The target is a four-helix bundle protein from Hallella.

Target sequence: MTEYNAILEKSKRFAVRIVKLYRYLDKTKVPRALSDQILRSGTSIGANAAEAHLAPSSTDFYCKLGISLKEAKETEYWLYVLHGADFIDGRSYESINDDCVEILKILTAILKNRPNRTGKG

Starting nanobody (VHH), numbered sequentially along the chain: EVQLLESGGGLVQPGGSLRLSCAASGRDISGDVLAWFRQAPGKERELVSEIVGIGFTTYADSVKGRFTISRDNSKNTLYLQMNSLKPEDTAVYYCNADEELEPDGPIYWGQGTLVTVSS

This is the structural model for those sequences.
Amino acid sequence: MTEYNAILEKSKRFAVRIVKLYRYLDKTKVPRALSDQILRSGTSIGANAAEAHLAPSSTDFYCKLGISLKEAKETEYWLYVLHGADFIDGRSYESINDDCVEILKILTAILKNRPNRTGKG
Amino acid sequence: EVQLLESGGGLVQPGGSLRLSCAASGRDISGDVLAWFRQAPGKERELVSEIVGIGFTTYADSVKGRFTISRDNSKNTLYLQMNSLKPEDTAVYYCNADEELEPDGPIYWGQGTLVTVSS
């Protein structure tokens, strides 16, 4: 529960940061298809995490967070591509990517610690 | 504290050249969106040129082909090379740095350097 509240806060801040990155990239020669992809994936992390709050079951809760994890991994990939193609400098890449990696770690921990559905032990 | 200090302004004849410098202190500005603005007497401040990322540049139409923005990250300094100067380029020129990619990043302005182009 505390980890889920942390992910909600961090993913909202990250989504705002990704929108600012999108505006920054608009000032470069980056292909629009590429900037559109990171905008979608980076903002979807928090959107899916927020939907998990309204999940009708534990299974649906973890499914939504699984989608958030997938989007965070995709965002990490696009950050790598943007830096590797020289659209963002190393300092900016590390700063943004560190936020993304923190989100990845929290989501991974939540999903790894999912209670066993059979509960037999 | 972050400070931006412009230099290189002065009086020059039409057709002449000047090189403006903006030395930054207090932080590394290599990741910022850096720009030159100018304000002529009685006019609003206008964007002259901007350098973004690893060197993506833009220029106002009125200066394109005559002015070149650049920076030297090792000296933490922004430059504006102004060639083929015209009387309409007369203005106070301001250096600007924007930490656009950082959360809550501030915008910094220099004090300005006067460029006068006249016979």
């Amino acid at each position: 529960m505390t980890e889920y509240n942390a992910i909600l806060e961090k993913s909202k801040r990250f989504a705002v940061r990704i929108v600012k990155l999108y505006r920054y990239l608009d000032k470069t020669k980056v292909p629009r298809a590429l900037s559109d992809q990171i905008l979608r994936s980076g903002t979807s992390i928090g959107a899916n995490a927020a939907e998990a709050h309204l999940a009708p079951s534990s299974t649906d809760f973890y499914c939504k967070l699984g989608i958030s994890l997938k989007e965070a991994k995709e965002t990490e990939y696009w950050l790598y591509v943007l830096h590797g193609a020289d659209f963002i400098d190393g300092r900016s890449y590390e700063s943004i990517n560190d936020d993304c990696v923190e989100i990845l770690k929290i989501l991974t921990a939540i999903l790894k610690n999912r209670p066993n559905r059979t509960g037999k032990g | 504290e972050v400070q931006l200090l412009e230099s290189g302004g002065g009086l020059v004849q039409p057709g002449g050249s000047l090189r403006l410098s903006c030395a930054a202190s207090g932080r590394d500005i290599s990741g910022d969106v850096l720009a030159w603005f100018r304000q002529a007497p009685g006019k609003e401040r206008e964007l002259v040129s901007e350098i973004v990322g690893i060197g993506f540049t833009t220029y106002a139409d009125s200066v394109k082909g005559r002015f070149t923005i650049s920076r030297d990250n090792s000296k933490n300094t922004l430059y504006l090379q102004m060639n083929s100067l015209k009387p309409e380029d007369t203005a106070v020129y301001y250096c600007n740095a924007d930490e656009e990619l950082e959360p809550d990043g501030p915008i910094y302005w220099g004090q300005g350097t006067l460029v006068t182009v006249s016979s």

All structures here are predictions, and computation, not measurement, decides whether a change strengthens binding, weakens it or leaves it as it was.

## Variant 1: positions 30, 32 and 100

The binder takes S30->N and D32->R in CDR1, and E100->R in CDR3. The starting design, which is the first incumbent, has no reliable placement on the target, so the old residues have no known partners.

The variant scores below the incumbent and is dropped. It also lacks a dependable pose, so contacts cannot say what swapping two acids for arginines does.

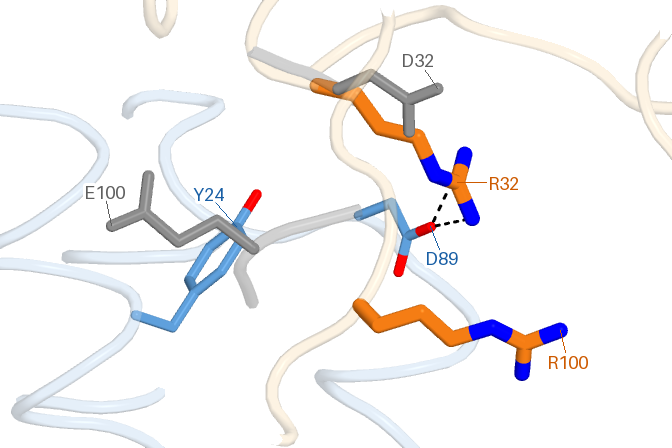
Binder E100->R and D32->R near target Y24 and D89, with the old binder laid onto the new pose, old side chains in gray, new ones in orange and target residues in blue. Here and below, any dashes link polar atoms that lie close in one sampled model; the text goes by what most predictions agree on, which may be fewer bonds.

## Variant 2: position 33

V33->A trims a branched CDR1 side chain to a methyl group. With the incumbent still unplaced, the valine has no assignable contacts.

The modelled interaction gets weaker, and valine stays. The variant has no clear binding mode either. Lost hydrophobic surface is a possible cause, but no contact confirms it.

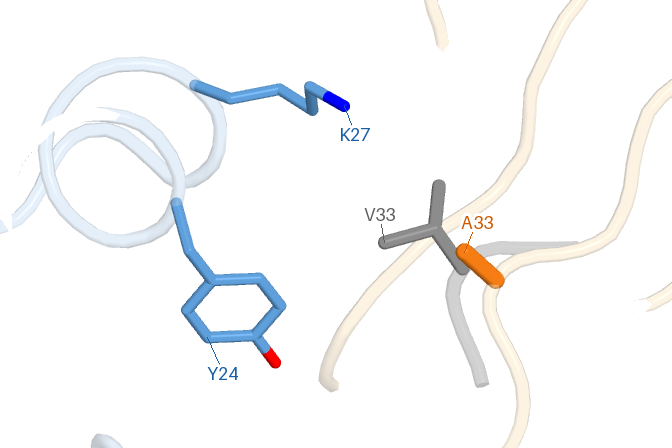
Binder V33->A with target Y24 and K27.

## Variant 3: position 102

E102->Q turns a CDR3 carboxylate, so far without defined partners, into an amide of nearly the same shape.

The replacement is predicted to be beneficial, and this variant becomes the incumbent. The binder now settles into a pose, with Q102 resting against target R91 and hydrogen-bonding to target S95. An amide can both donate and accept hydrogen bonds and is cheaper to bury than a charge, which may explain why it does better than glutamate even beside an arginine.

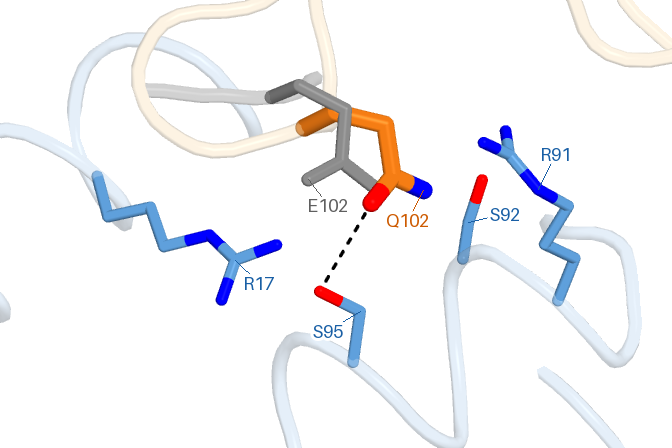
Binder E102->Q with target R17, R91, S92 and S95.

## Variant 4: position 103

P103->A removes a CDR3 proline whose ring lies against R17, on one of the target's helices.

This variant scores below the incumbent, so proline is kept. The pose becomes uncertain again. Proline restricts the backbone as well as offering a small nonpolar surface, and alanine probably does neither job as well.

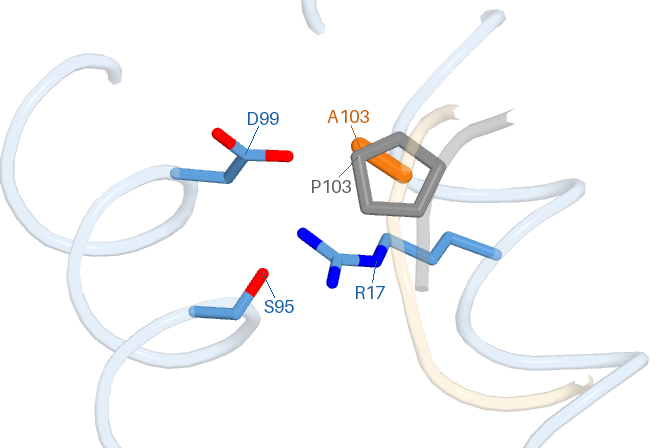
Binder P103->A with target R17, S95 and D99.

## Variant 5: positions 99, 100 and 103

CDR3 receives E99->L, E100->G and P103->G. In the incumbent, binder E99 forms a salt bridge with target R91, E100 forms another with target K27, and P103 touches target R17.

The modelled interaction gets much weaker, and the set is discarded. No trustworthy pose remains. Both salt-bridging acids are gone and two glycines probably loosen the loop, but the cost cannot be divided among the replacements.

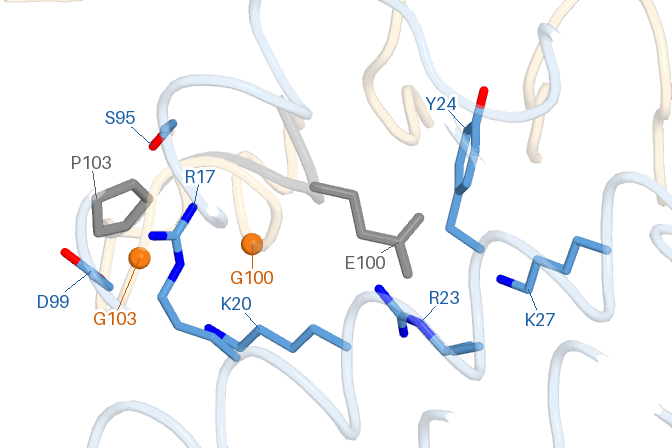
Binder E100->G and P103->G with target R17, K20, Y24 and K27 among the residues drawn.

## Variant 6: positions 52, 102 and 103

V52->D in CDR2 accompanies Q102->Y and P103->R in CDR3. Binder V52 sits against target Y24 and K27, Q102 contacts target R91 and S95, and P103 leans on target R17.

Together they are predicted to be strongly deleterious, and none is kept. The binder loses its defined placement. Plausible causes include a charge on a nonpolar contact, a bulky ring in place of the amide, and an arginine brought close to target R17.

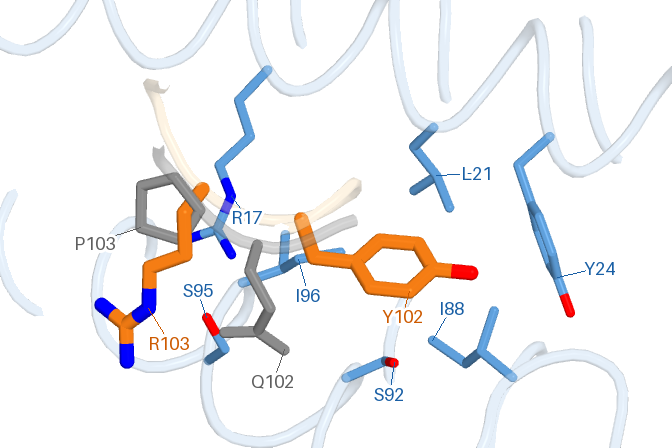
Binder Q102->Y and P103->R with target R17, S92 and S95 among the residues drawn.

## Variant 7: positions 102 and 103

Q102->E restores the starting glutamate, and P103->Q puts a flexible polar residue next to it. The outgoing glutamine touches target R91 and S95, and the proline touches target R17.

The incumbent stays, as the pair scores below it. The variant cannot be placed with confidence. This agrees with the earlier single replacements, which favor glutamine over glutamate at 102 and proline over alanine at 103.

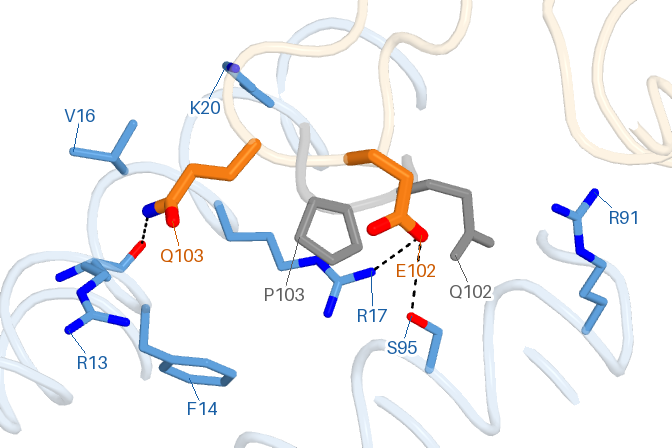
Binder Q102->E and P103->Q with target R17, R91 and S95 among the residues drawn.

## Variant 8: position 31

G31->F adds a large aromatic group to CDR1, where the glycine only grazes target Y24 and D89.

The modelled interaction weakens, so glycine remains. No reliable pose is found. The backbone may run too close to the target to leave room for a ring, or the loop may need a conformation that glycine adopts most easily.

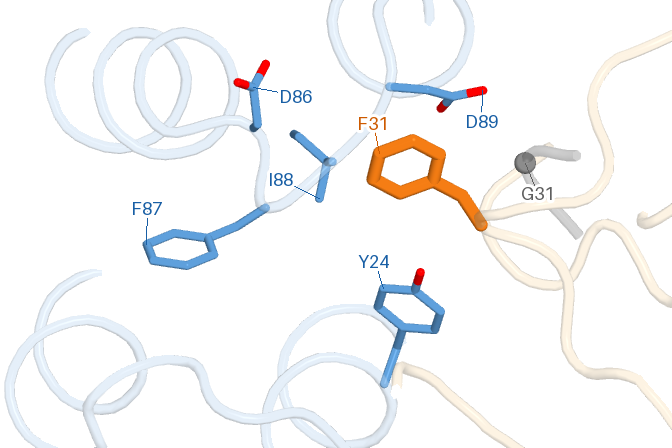
Binder G31->F with target Y24 and residues D86 to D89.

## Variant 9: positions 30 and 56

S30->Q in CDR1 comes with F56->Y in CDR2. The serine makes no lasting contact with the target, while the phenylalanine lies against the target's loop residues T28 and K29.

The variant scores above the incumbent and replaces it. Y56 keeps the contact with target T28 and K29, and Q30 makes a backbone hydrogen bond to target R91. Binder D32 also gains a salt bridge with target R91 and a hydrogen bond to target S92, while Q102 loses its bond to target S95. The gain may come from better seating of CDR1, although neither replacement is tested alone.

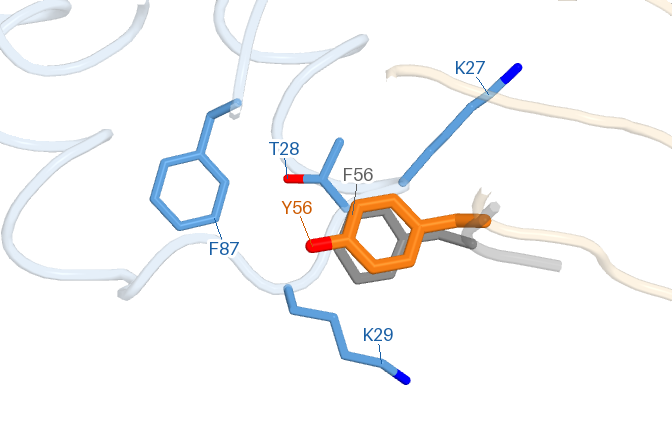
Binder F56->Y with target K27, T28, K29 and F87.

## Variant 10: position 53

G53->A adds a methyl group in CDR2, at a glycine that makes a backbone hydrogen bond to target Y24.

The replacement is predicted to be highly deleterious and is rejected. The pose is no longer well defined. The local backbone arrangement may be disturbed, but the contacts do not explain why so small an addition costs so much.

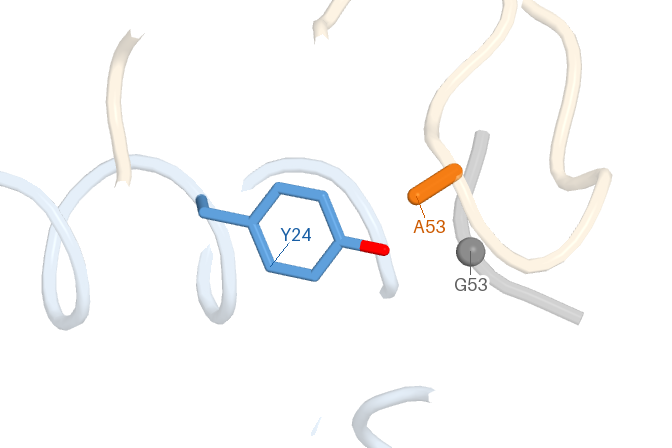
Binder G53->A with target Y24.

## Variant 11: positions 31, 54 and 102

G31->N, I54->H and Q102->T alter one residue in each CDR. In the incumbent, G31 makes backbone hydrogen bonds to target Y24 and D89, I54 rests on target D86, and Q102 rests on target R91.

The variant falls far below the incumbent in the predictions and is set aside. It has no dependable pose. A side chain at 31 could upset the close backbone approach, in line with the phenylalanine result, though the other two replacements may matter as much.

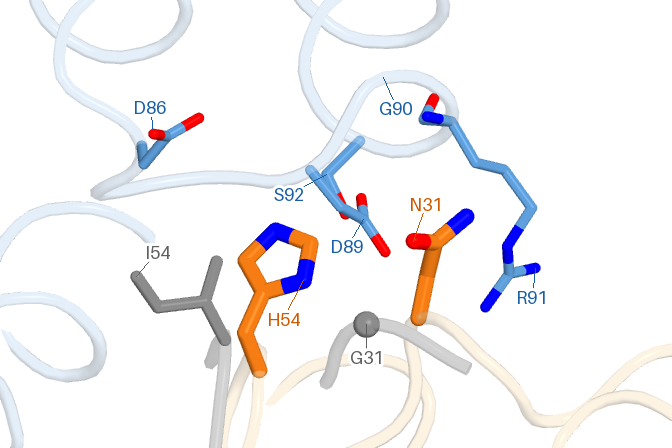
Binder I54->H and G31->N with target D86, D89 and R91 among the residues drawn, the variant laid onto the earlier design's pose.

## Variant 12: position 53

G53->D puts a short acidic side chain on the CDR2 residue whose backbone bonds to target Y24.

The modelled interaction becomes much weaker, and the incumbent is unchanged. The binder's placement is unresolved. Repulsion from nearby target D89 might contribute, but neutral alanine fares badly too, so charge cannot be the whole explanation.

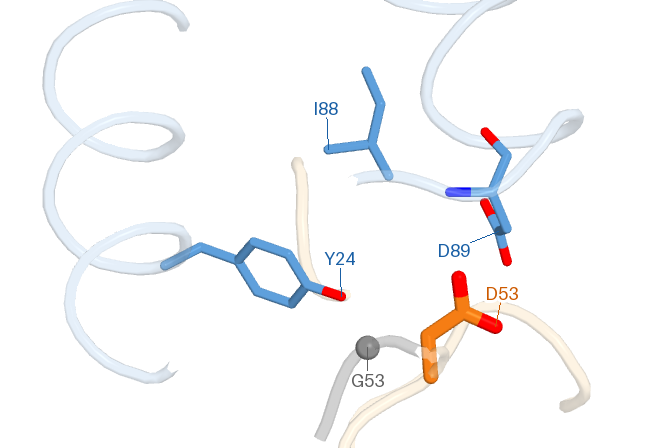
Binder G53->D with target Y24, I88 and D89, the variant laid onto the earlier design's pose.

## Variant 13: position 29

I29->Y exchanges a CDR1 isoleucine, which has no persistent target contact, for a larger aromatic residue.

The prediction is deleterious, so isoleucine stays. Tyrosine finds no steady partner either, and binder D32 loses both its salt bridge with target R91 and its hydrogen bond to target S92. Position 29 probably supports the shape of CDR1, and so can affect the interface without being part of it.

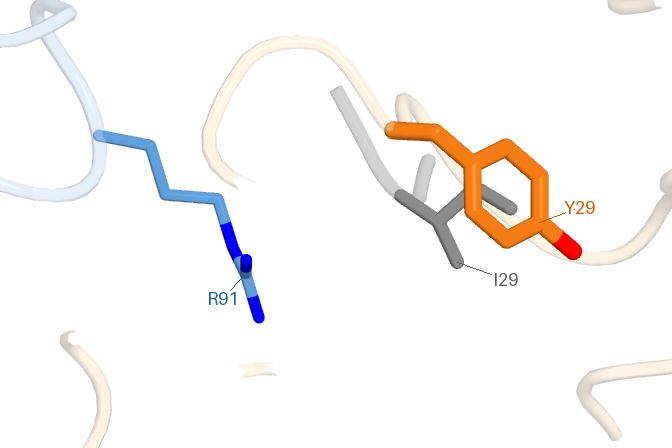
Binder I29->Y with target R91.

## Variant 14: positions 53 and 103

G53->F is paired with P103->Q. The glycine's backbone bonds to target Y24, and the proline ring meets target R17.

The pair scores far below the incumbent and is not carried forward. No convincing pose emerges. Both positions have already proved sensitive to single replacements, so either could be responsible.

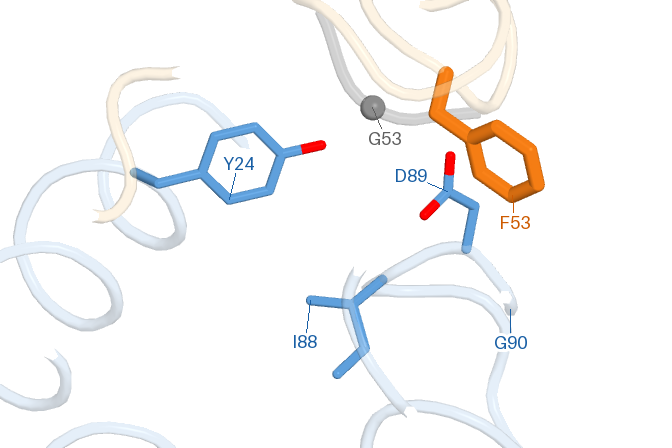
Binder G53->F with target Y24, I88, D89 and G90, the variant laid onto the earlier design's pose.

## Variant 15: position 100

E100->P places a second proline near the tip of CDR3. In the current pose, the glutamate only brushes target K20.

The modelled interaction gets stronger, making this the new incumbent. P100 packs against target Y24, while binder D32 gives up its hydrogen bond to target S92. Proline rings sit well on aromatic side chains, and a stiffer backbone may help hold CDR3 in its bound shape. The glutamate, by now contributing little contact, is probably cheap to lose.

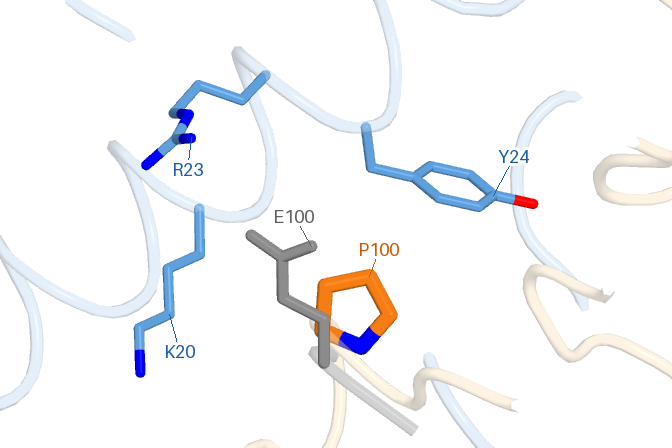
Binder E100->P with target K20, R23 and Y24.

## Variant 16: position 56

Y56->K swaps the CDR2 ring that covers target T28 and K29 for a flexible, positively charged chain.

Lysine is predicted to be deleterious, and tyrosine is retained. K56 makes no stable contact, the pose shifts, and binder P100 comes away from target Y24. Phenylalanine and tyrosine both pack here, which suggests that this target loop suits a flat ring. Lysine may also be repelled by target K27 and K29.

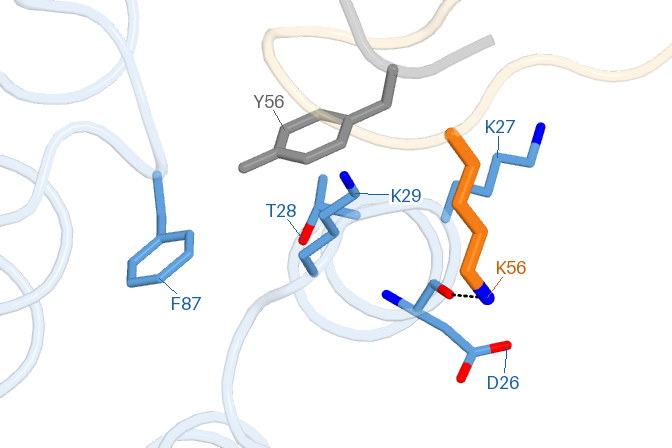
Binder Y56->K with target D26, K27, T28, K29 and F87.

## Variant 17: positions 31, 56 and 101

G31->R, Y56->N and L101->N span all three CDRs. G31 now lightly touches target Y24 and D89, and Y56 lies on target T28 and K29. Binder L101 makes a backbone hydrogen bond to target R17 and nestles among target L21, Y24, I88, S92 and I96.

The modelled interaction is far weaker, and all three are dropped. The binder has no clear placement. Asparagine is a poor match for the largely hydrophobic pocket around L101, but the other two positions are also sensitive when changed alone, so the leucine's share is unknown.

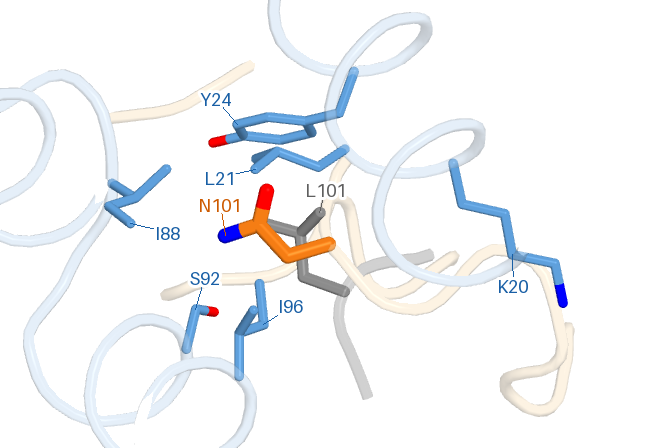
Binder L101->N with target K20, L21, Y24, I88, S92 and I96, the variant laid onto the earlier design's pose.

## Variant 18: position 103

P103->L offers a larger hydrophobic side chain where the proline contacts target R17.

It scores well below the incumbent, a large drop, and proline stays. The pose again becomes unreliable. Since both smaller and larger nonpolar residues lose here, proline's compact ring and its restraint on the backbone probably matter more than hydrophobicity does.

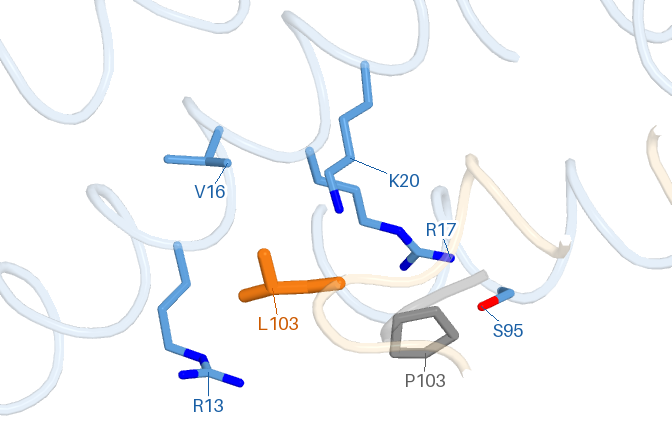
Binder P103->L with target R13, V16, R17, K20 and S95.

## Variant 19: positions 32, 53 and 54

D32->A in CDR1 joins G53->I and I54->K in CDR2. In this incumbent all three old residues make only marginal contact: D32 with target R91, G53 with target Y24, and I54 with target D86.

The combination is predicted to be beneficial and becomes the incumbent. I53 packs against target D89, and K54 against target D86 and F87. A32 has no steady contact, while binder R27 comes to lie on target R91 despite their like charges.

Removing an acid and adding a lysine may suit this acidic target loop, although K54 shows no salt bridge. Position 53 evidently can hold a side chain. The earlier losses there arose in an incumbent whose glycine still hydrogen-bonded to target Y24, so context may matter, but no variant separates these three replacements.

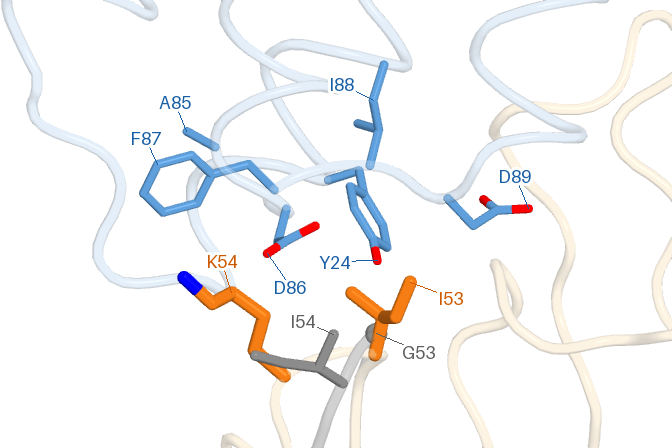
Binder G53->I and I54->K with target Y24 and residues A85 to D89.

## The resulting design

Variant 19 is the best design overall. It carries S30->Q, D32->A, G53->I, I54->K, F56->Y, E100->P and E102->Q. It scores far above the start, and its interface is predicted with moderate confidence.

Final sequence: EVQLLESGGGLVQPGGSLRLSCAASGRDIQGAVLAWFRQAPGKERELVSEIVIKGYTTYADSVKGRFTISRDNSKNTLYLQMNSLKPEDTAVYYCNADEPLQPDGPIYWGQGTLVTVSS

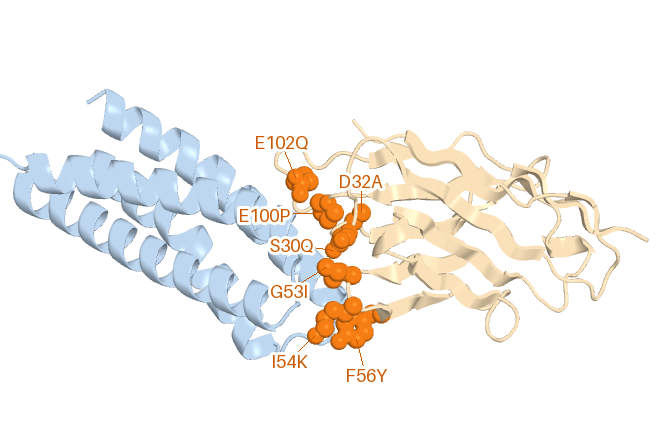
The final complex, with the target in pale blue, the binder in pale orange and side chains that differ from the start as orange spheres.

## What the target wants

On the target's helices, the predictions favor a hydrophobic anchor held by a firm CDR3. Binder L101 sits among target L21, Y24, I88 and S92, with its backbone bonded to target R17. Beside it, position 102 favors a neutral amide, which in the final design hydrogen-bonds to target S92. Proline is favored at 103, against target R17, and is preferred to glutamate at 100.

Around target Y24 and K27, the model places nonpolar side chains, with binder V33 on Y24 and V52 on K27, while binder E50 supplies a salt bridge to K27. The target's loop residues T28 and K29 favor an aromatic ring at binder position 56. The target loop from D86 to D89 accepts binder I53 and K54, which are supported only as a set with A32.

The predictions argue against replacing binder P103, returning to glutamate at 102, shrinking V33 or putting lysine at 56. They also disfavor a side chain at 31, a bulky ring at 29, and alanine or aspartate introduced alone at 53. Overall, they favor close packing and well-supported loops, with no sign that an acid is needed opposite each of the target's basic residues.